Student: Which surface of the target does this antibody Fv cover? The target is a DUF982 domain-containing protein from Mesorhizobium.

Target sequence: MSEFLPLKVKFADGKSMIVGCLTDVELALEGQWRNPEAHAYREALRLVKAAKNGECRPTVAFAAFVTAAGQQRLLQTTSPSAALGIFDIMAASIKQ

Starting binder: VH: EVQLQESGAELMKPGASVKISCKATGYTFTDNYMEWIKQRPGHSLEWIGEINPKKGRAYYNEKVKGKVTFTADASSNTAYMQLSSLTSEDSAVYYCARDDGPLGYWGQGTTLTVSS VL: DIELTQSPATLSVTPGDSVSLSCRASQSVQEFLHWYQQKSHESPRLLIKYADILQSGIPSRFSGSGSGTDFTLSINSVETEDFGVYFCQQSFELPLTFGGGTKLDIK

The two are predicted to dock like this:
């Protein structure tokens, strides 16, 4: 059931989990986020529900999750490929 | 049926303030952020900002900081945008729109004309 | 801010033609790009969400494609009711931004 390159997430309360599938994304969105009103977090919630209902691809929901988590500095790298992807997302967010 | 009904057209003098309303029906008002959009004649659409109608917390485009104030009244299912210190640059059509990720539903638009 | 550039600015067609409208982003917006139609004296209407998902109630002659920086709205067999201005909009990050629009005119 690993659909994505695994990412380690560390929440605002210090708890951690590995996110590698859509079910993991759902559980991570229930964790302690720094700003649950942030635009990117709201998009992630909406798109995970859509993906579970077959209304969008799981990769779209995962991208929204990574963007939200990156903006709130919740991502920890587990591989060089994941680090490069996280860096690209964070660089785009910082420019704004 | 989701509907957003904006207040009527406004003719204002420079330096005045105006408050535009957006009344929501057909859904639970506090479930979605409300977005505000400006469209000047001959220009594209410009995002002004958004409000969380449950908590009343607003977020503004930095380009309009100090010009605009958003409020929401959950008892009347109405969002408000107040524009202060009006100039001719504020003459535009103003839309409210519901956040569905995209802007899923739009008000009919409020035309604001600021003239001496 | 993410800049969206639409082309062409104006497109003149005969009903029955098939057309494609382009939207290019200044940086990747992944799939977070949406398409709207605005007819004269009306508010915008959502057509396509998340690059390629048709909004409920929109005719199937409309379709979207693309990801990242290059996006296309296609209309198969344009009808007279389709004339107006088409905007793209990104929701990848704040501020939300719109393209300059493509006007679809009758030839």
């Amino acid at each position: 059931m690993s659909e994505f390159l695994p990412l380690k997430v560390k929440f605002a309360d210090g708890k951690s989990m590995i996110v590698g599938c859509l079910t993991d994304v759902e559980l991570a969105l229930e964790g302690q986020w720094r700003n649950p009103e942030a635009h990117a977090y709201r998009e992630a919630l909406r798109l995970v529900k859509a993906a579970k209902n077959g209304e969008c691809r799981p990769t779209v929901a995962f991208a929204a999750f990574v963007t939200a988590a990156g903006q709130q500095r919740l991502l920890q790298t587990t591989s060089p490929s994941a680090a490069l992807g996280i860096f690209d997302i964070m660089a785009a967010s910082i420019k704004q | 049926e989701v509907q957003l009904q904006e207040s009527g057209a406004e003719l204002m003098k420079p330096g005045a303030s105006v408050k535009i309303s957006c009344k929501a029906t057909g859904y639970t008002f506090t479930d979605n952020y409300m977005e505000w959009i400006k469209q000047r004649p001959g220009h594209s659409l410009e995002w002004i900002g958004e409000i969380n109608p449950k908590k009343g917390r607003a977020y503004y485009n930095e380009k309009v900081k100090g010009k605009v104030t958003f409020t929401a009244d959950a008892s009347s299912n109405t969002a408000y945008m107040q524009l202060s210190s009006l100039t001719s640059e504020d003459s535009a059509v103003y839309y409210c729109a519901r956040d569905d990720g995209p802007l899923g539903y739009w008000g009919q638009g409020t035309t604001l004309t600021v003239s001496s | 801010d993410i800049e969206l550039t639409q082309s062409p600015a104006t497109l003149s067609v005969t009903p029955g033609d098939s057309v494609s409208l382009s939207c290019r982003a200044s940086q990747s917006v992944q799939e977070f790009l949406h398409w709207y139609q605005q007819k004269s004296h009306e508010s915008p209407r959502l057509l396509i969400k998340y690059a390629d998902i048709l909004q409920s109630g929109i005719p199937s002659r409309f379709s979207g494609s693309g990801s990242g920086t290059d996006f296309t709205l296609s209309i198969n067999s344009v009808e007279t009711e389709d004339f107006g201005v088409y905007f793209c909009q990104q929701s990848f990050e704040l501020p939300l931004t719109f393209g300059g629009g493509t006007k679809l005119d009758i030839k």

Tutor: A mostly helical patch. The heavy chain faces loop residue E37 and helical R42 and R46, while the light chain covers H39, E43, L47, R57, A64 and T67. Target residues have no prefix; binder residues take H: or L:, numbered sequentially along each chain. All structures and binding outcomes here are computed predictions rather than measurements.

Student: How does the first candidate, H:R57T, affect the bound state?

Tutor: Its predicted stability is about the same, so the starting design remains the current lead. In CDR-H2, arginine only grazes E37; threonine hydrogen-bonds to it, without evident benefit.

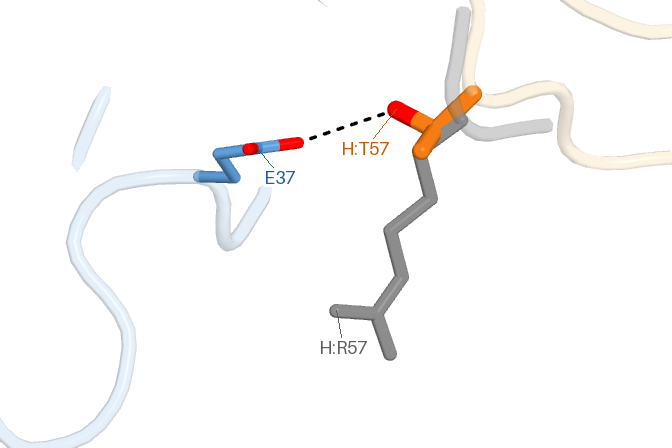
H:R57T beside E37, with the old side chain gray, the new one orange and target residues blue. These views use one predicted model apiece and draw its polar contacts as dashes; the text follows the consensus of the predictions, so the two can differ.

Student: Is H:Y33W tolerated without loss of affinity?

Tutor: Yes, predicted affinity even improves, making this the current lead. The CDR-H1 tyrosine hydrogen-bonds to E37 and rests against R42; tryptophan lies against both. H:K55 loses its E37 salt bridge, and H:Y59 switches its hydrogen bond from E37 to N35. The broader ring probably repays those losses through packing.

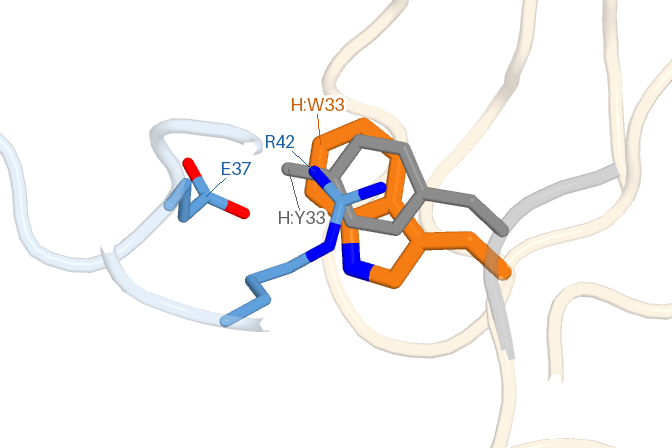
H:Y33W with target E37 and R42.

Student: True or false: L:E31L with L:L94F binds less tightly than the current lead.

Tutor: True, far less in the prediction. In the lead, L:E31 skims R57, V60 and I94, and L:L94 sits against H39. The candidate has no reliable placement, so the cause is unclear.

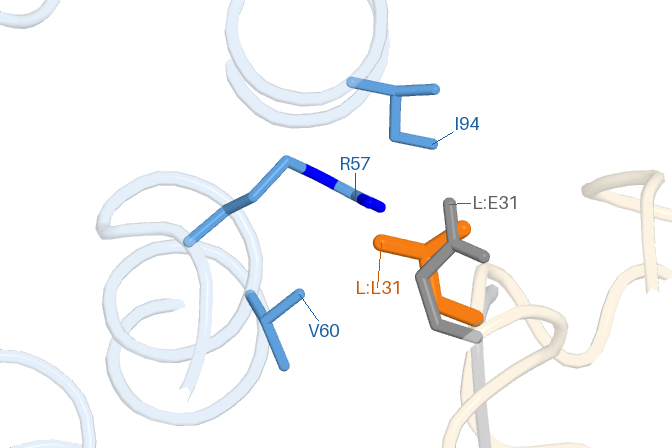
L:E31L with target R57, V60 and I94.

Student: How does binding shift, if at all, with H:D99E?

Tutor: It is predicted to shift downward. Either acid in CDR-H3 forms salt bridges with R42 and R46, but the longer glutamate also approaches E43, which probably repels it.

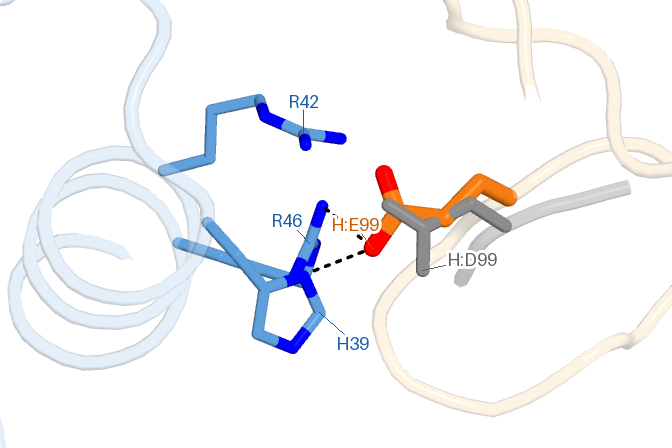
H:D99E with target H39, R42 and R46.

Student: Do H:N52Q and L:Y50L together leave affinity intact?

Tutor: No, predicted affinity drops sharply. In the lead, H:N52 hydrogen-bonds to E37, while L:Y50 bonds to E43 and leans on L47. No dependable complex emerges, and either mutation could be responsible.

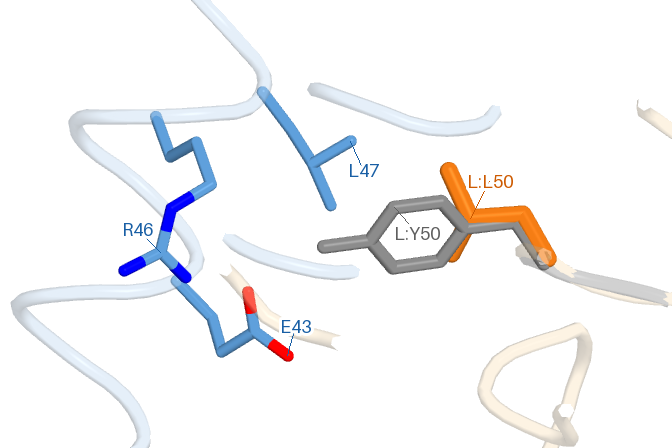
L:Y50L overlaid on the earlier design's pose, with target E43, R46 and L47.

Student: What does L:Y50W do to the bound state?

Tutor: It greatly destabilises the modelled complex, leaving its arrangement uncertain. Tryptophan is bulkier and lacks tyrosine's hydroxyl, so it may not suit this CDR-L2 site beside E43 and L47.

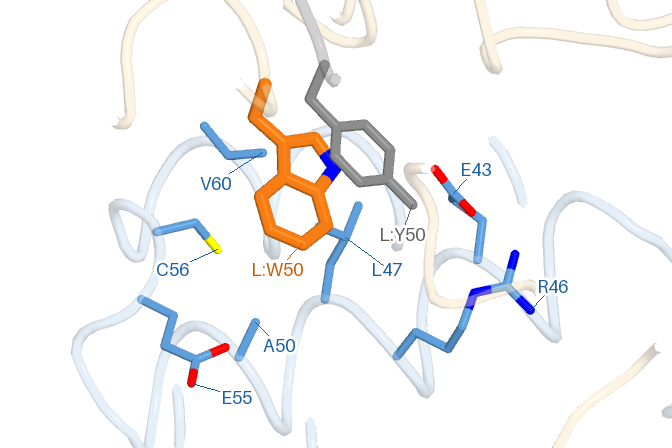
L:Y50W with target E43, R46, L47, A50, E55, C56 and V60.

Student: Are L:I53M and L:F92Y tolerated together?

Tutor: Yes, and computed affinity improves, so both carry forward. In CDR-L2, isoleucine hardly reaches E55, whereas flexible methionine settles against C56. Both rings at L:92, in CDR-L3, contact T67. The new packing may help, but neither mutation is isolated.

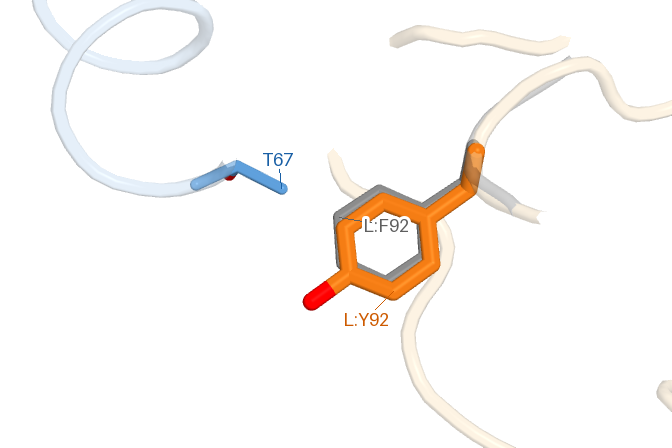
L:F92Y with target T67.

Student: True or false: L:F32L weakens binding relative to the current lead.

Tutor: False; it is predicted to bind more tightly and becomes the lead. In CDR-L1, phenylalanine touches A64, while leucine meets E43 and L47. L:Q30 gains contact with A63 and L:E31 with V60, although L:D52 loses its R57 salt bridge and L:M53 leaves C56. The smaller side chain may let the loop sit closer.

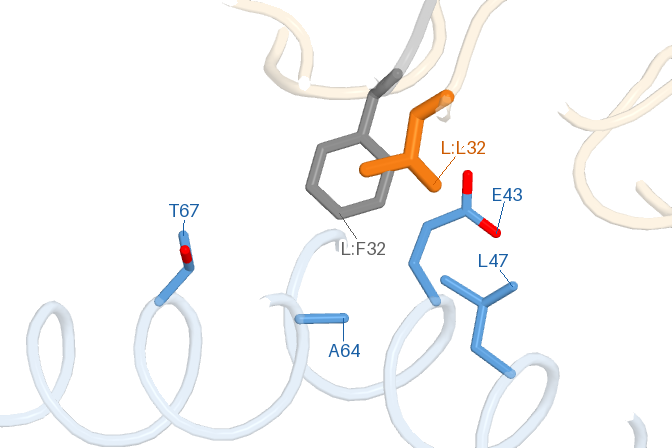
L:F32L with target E43, L47, A64 and T67.

Student: Does binding shift with H:E50Y?

Tutor: Predicted binding falls steeply. This CDR-H2 position trades its R42 salt bridge for a hydrogen bond to H39. H:K55 and H:Y59 regain E37, the latter leaving N35, and L:D52 regains R57. Apparently none of that replaces an acid beside R42.

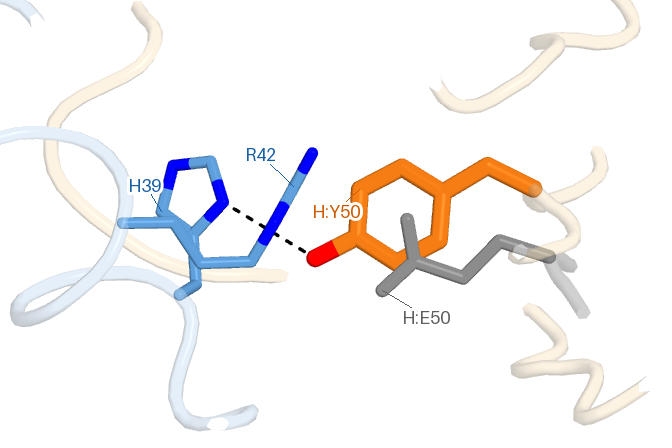
H:E50Y with target H39 and R42.

Student: Is affinity intact after H:D99L with L:Y92F?

Tutor: No, it is expected to drop greatly. Leucine touches R46 but forfeits both arginine salt bridges. Phenylalanine keeps T67 and adds S93, while several other contacts rearrange. Losing the charge is the likelier cause, though the pair cannot establish that.

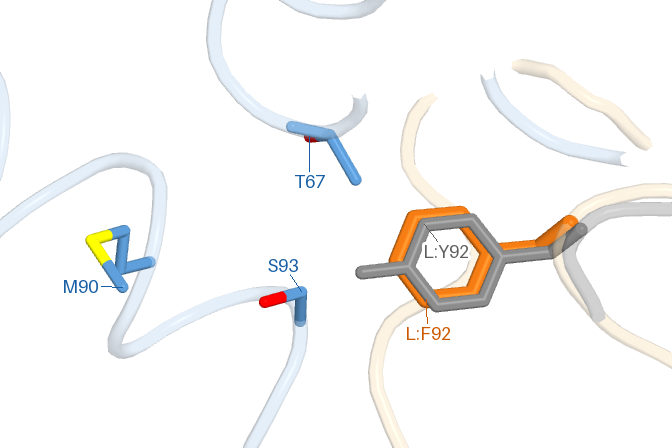
L:Y92F with target T67, M90 and S93.

Student: How would you characterise the impact of L:E31M?

Tutor: The modelled bound state is destabilised. In the lead, this CDR-L1 glutamate touches V60 and forms a salt bridge with R57. Methionine keeps only the V60 contact, suggesting that the charge matters.

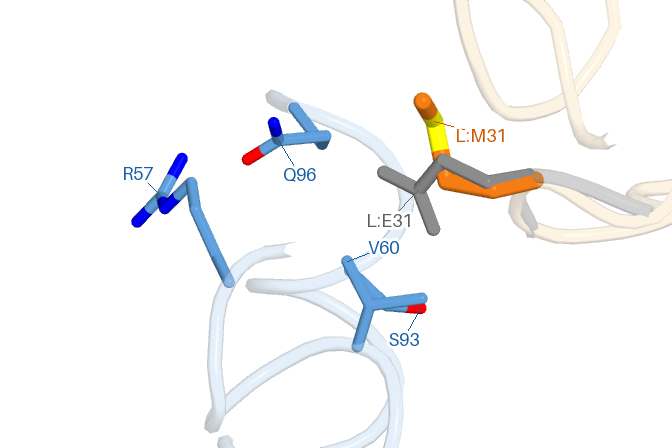
L:E31M with target R57, V60, S93 and Q96.

Student: Can the binder take H:R57T with L:Y92F without losing affinity?

Tutor: Yes, predicted affinity even rises, and this becomes the current lead. H:R57 by now forms a salt bridge with E37; threonine substitutes a hydrogen bond and keeps the packing. Either ring at L:92 rests on T67. These contacts don't explain the gain, and H:R57T alone was neutral in the starting background, so credit stays unassigned.

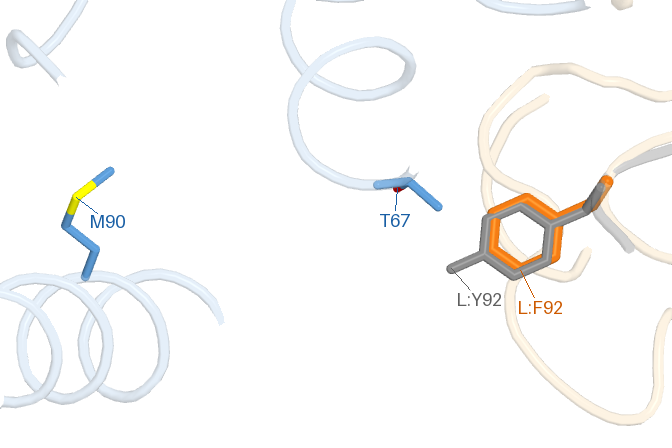
L:Y92F with target T67 and M90.

Student: True or false: H:W33I with L:S91V binds less tightly than that lead.

Tutor: True, predicted binding is far weaker, with no trustworthy pose. In the lead, H:W33 covers E37 and R42, and L:S91 hydrogen-bonds to E43 and, through its backbone, H39. The pair removes both a broad ring and a hydroxyl.

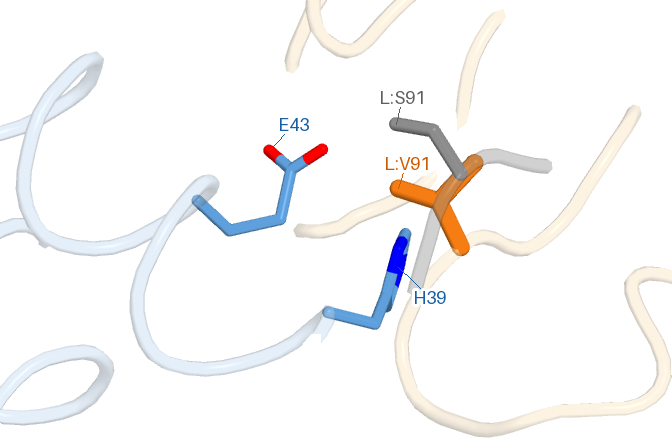
L:S91V with target H39 and E43.

Student: Which way, if any, does H:W33I alone move binding?

Tutor: Far downward in the prediction, again without a settled pose. Isoleucine probably cannot span E37 and R42 as an aromatic ring does. This mutation suffices for a large loss, leaving the effect of L:S91V unknown.

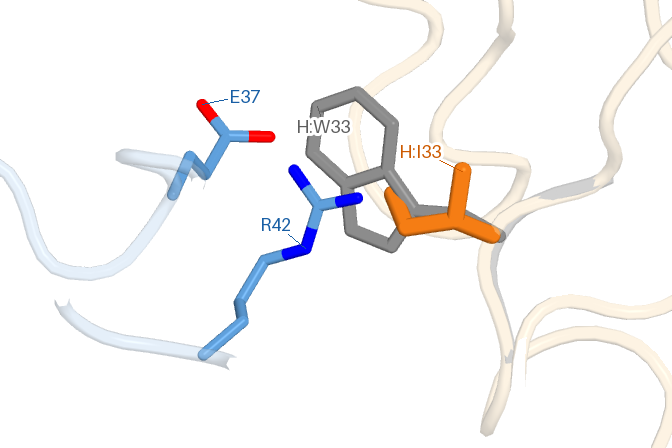
H:W33I overlaid on the earlier design's pose, with target E37 and R42.

Student: Does L:M53E with L:F92L preserve affinity?

Tutor: No, computed affinity plunges, and the binder cannot be placed reliably. In the lead, L:M53 lies against E55 and L:F92 against T67. Glutamate might repel E55, or leucine might cover T67 poorly.

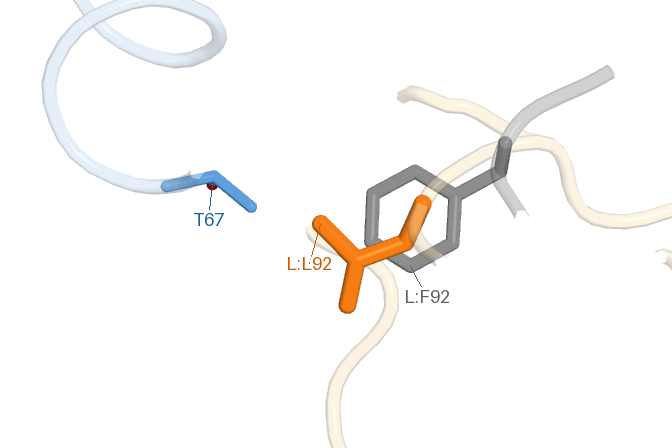
L:F92L with target T67.

Student: How does the bound state respond to H:K55H with L:Y50V?

Tutor: It is predicted to be strongly destabilised, and the binder shifts. H:55 goes from brushing E37 to touching T78 and S79, while L:50 abandons E43 and L47 for D13. L:Q30 loses A63 and L:L32 loses E43. This fits an anchoring role for the tyrosine, though histidine may contribute.

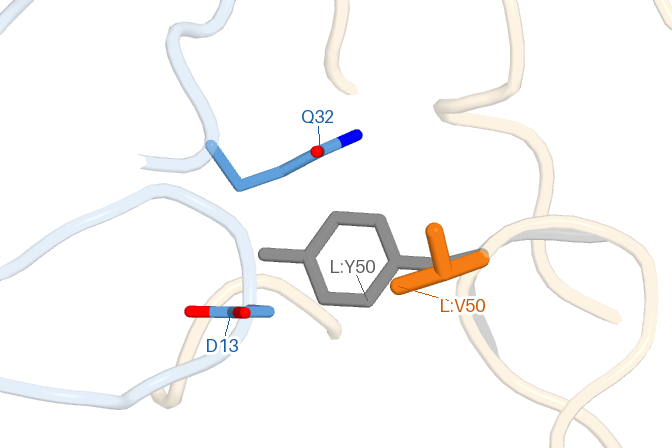
L:Y50V with target D13 and Q32, the old binder overlaid on the new pose.

Student: Is H:W33Y with L:F92H tolerated?

Tutor: No, much predicted affinity is lost. Tyrosine keeps R42 but exchanges packing against E37 for a hydrogen bond. Histidine leaves T67 and scarcely reaches H39. H:T57 also loses its E37 packing, although H:K55 regains its salt bridge and L:M53 meets C56. Both mutations may cost useful surface contact.

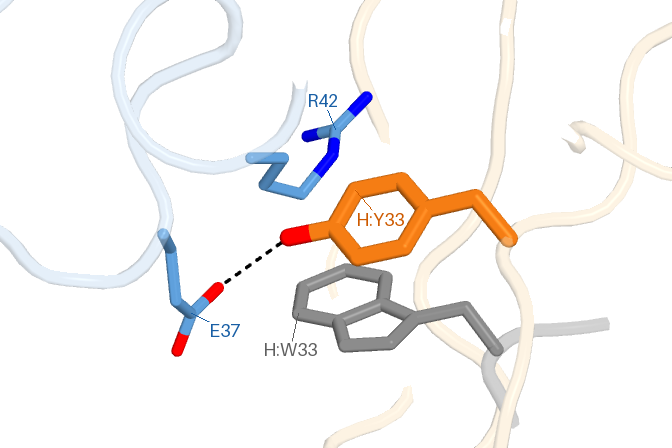
H:W33Y with target E37 and R42.

Student: True or false: H:N52Y with L:S91D loosens binding.

Tutor: True, predicted binding is much weaker, with no credible arrangement. Tyrosine may be too large where asparagine bonds to E37, and aspartate would put a negative charge where serine bonds to E43. Their effects cannot be separated.

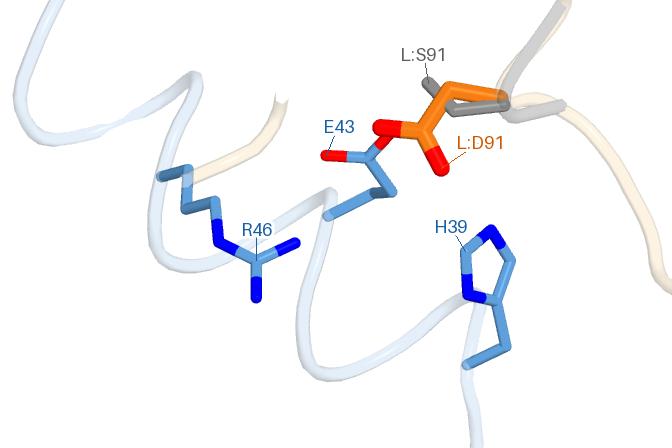
L:S91D overlaid on the earlier design's pose, with target H39, E43 and R46.

Student: Which design comes out best overall?

Tutor: The one carrying H:Y33W, H:R57T, L:F32L and L:I53M, with L:92 back at phenylalanine. Its interface is modelled with confidence, and it is predicted to bind far better than the start.

Final binder: VH: EVQLQESGAELMKPGASVKISCKATGYTFTDNWMEWIKQRPGHSLEWIGEINPKKGTAYYNEKVKGKVTFTADASSNTAYMQLSSLTSEDSAVYYCARDDGPLGYWGQGTTLTVSS VL: DIELTQSPATLSVTPGDSVSLSCRASQSVQELLHWYQQKSHESPRLLIKYADMLQSGIPSRFSGSGSGTDFTLSINSVETEDFGVYFCQQSFELPLTFGGGTKLDIK

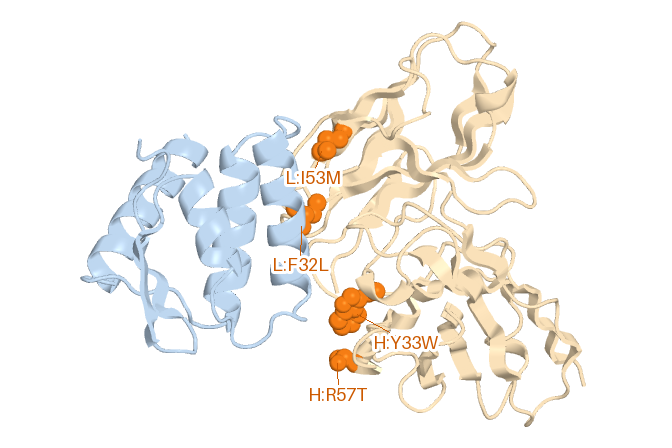
The final complex, with the target pale blue, the binder pale orange and side chains that differ from the start as orange spheres.

Student: What does this target want from a binder?

Tutor: The predictions favor acids facing its arginines: H:E50 at R42, the short H:D99 at R42 and R46, and L:E31 at R57. They favor tryptophan at H:33 across E37 and R42, tyrosine at L:50 against E43 and L47, and leucine over phenylalanine at L:32. The best design also keeps phenylalanine against T67, methionine beside E55, and small hydrogen-bonding residues at H:52, H:57 and L:91, though that evidence comes mostly from paired mutations. They argue against neutralising those acids, replacing the rings at H:33 or L:50 with aliphatic side chains, enlarging L:50, or bringing negative charge near E43.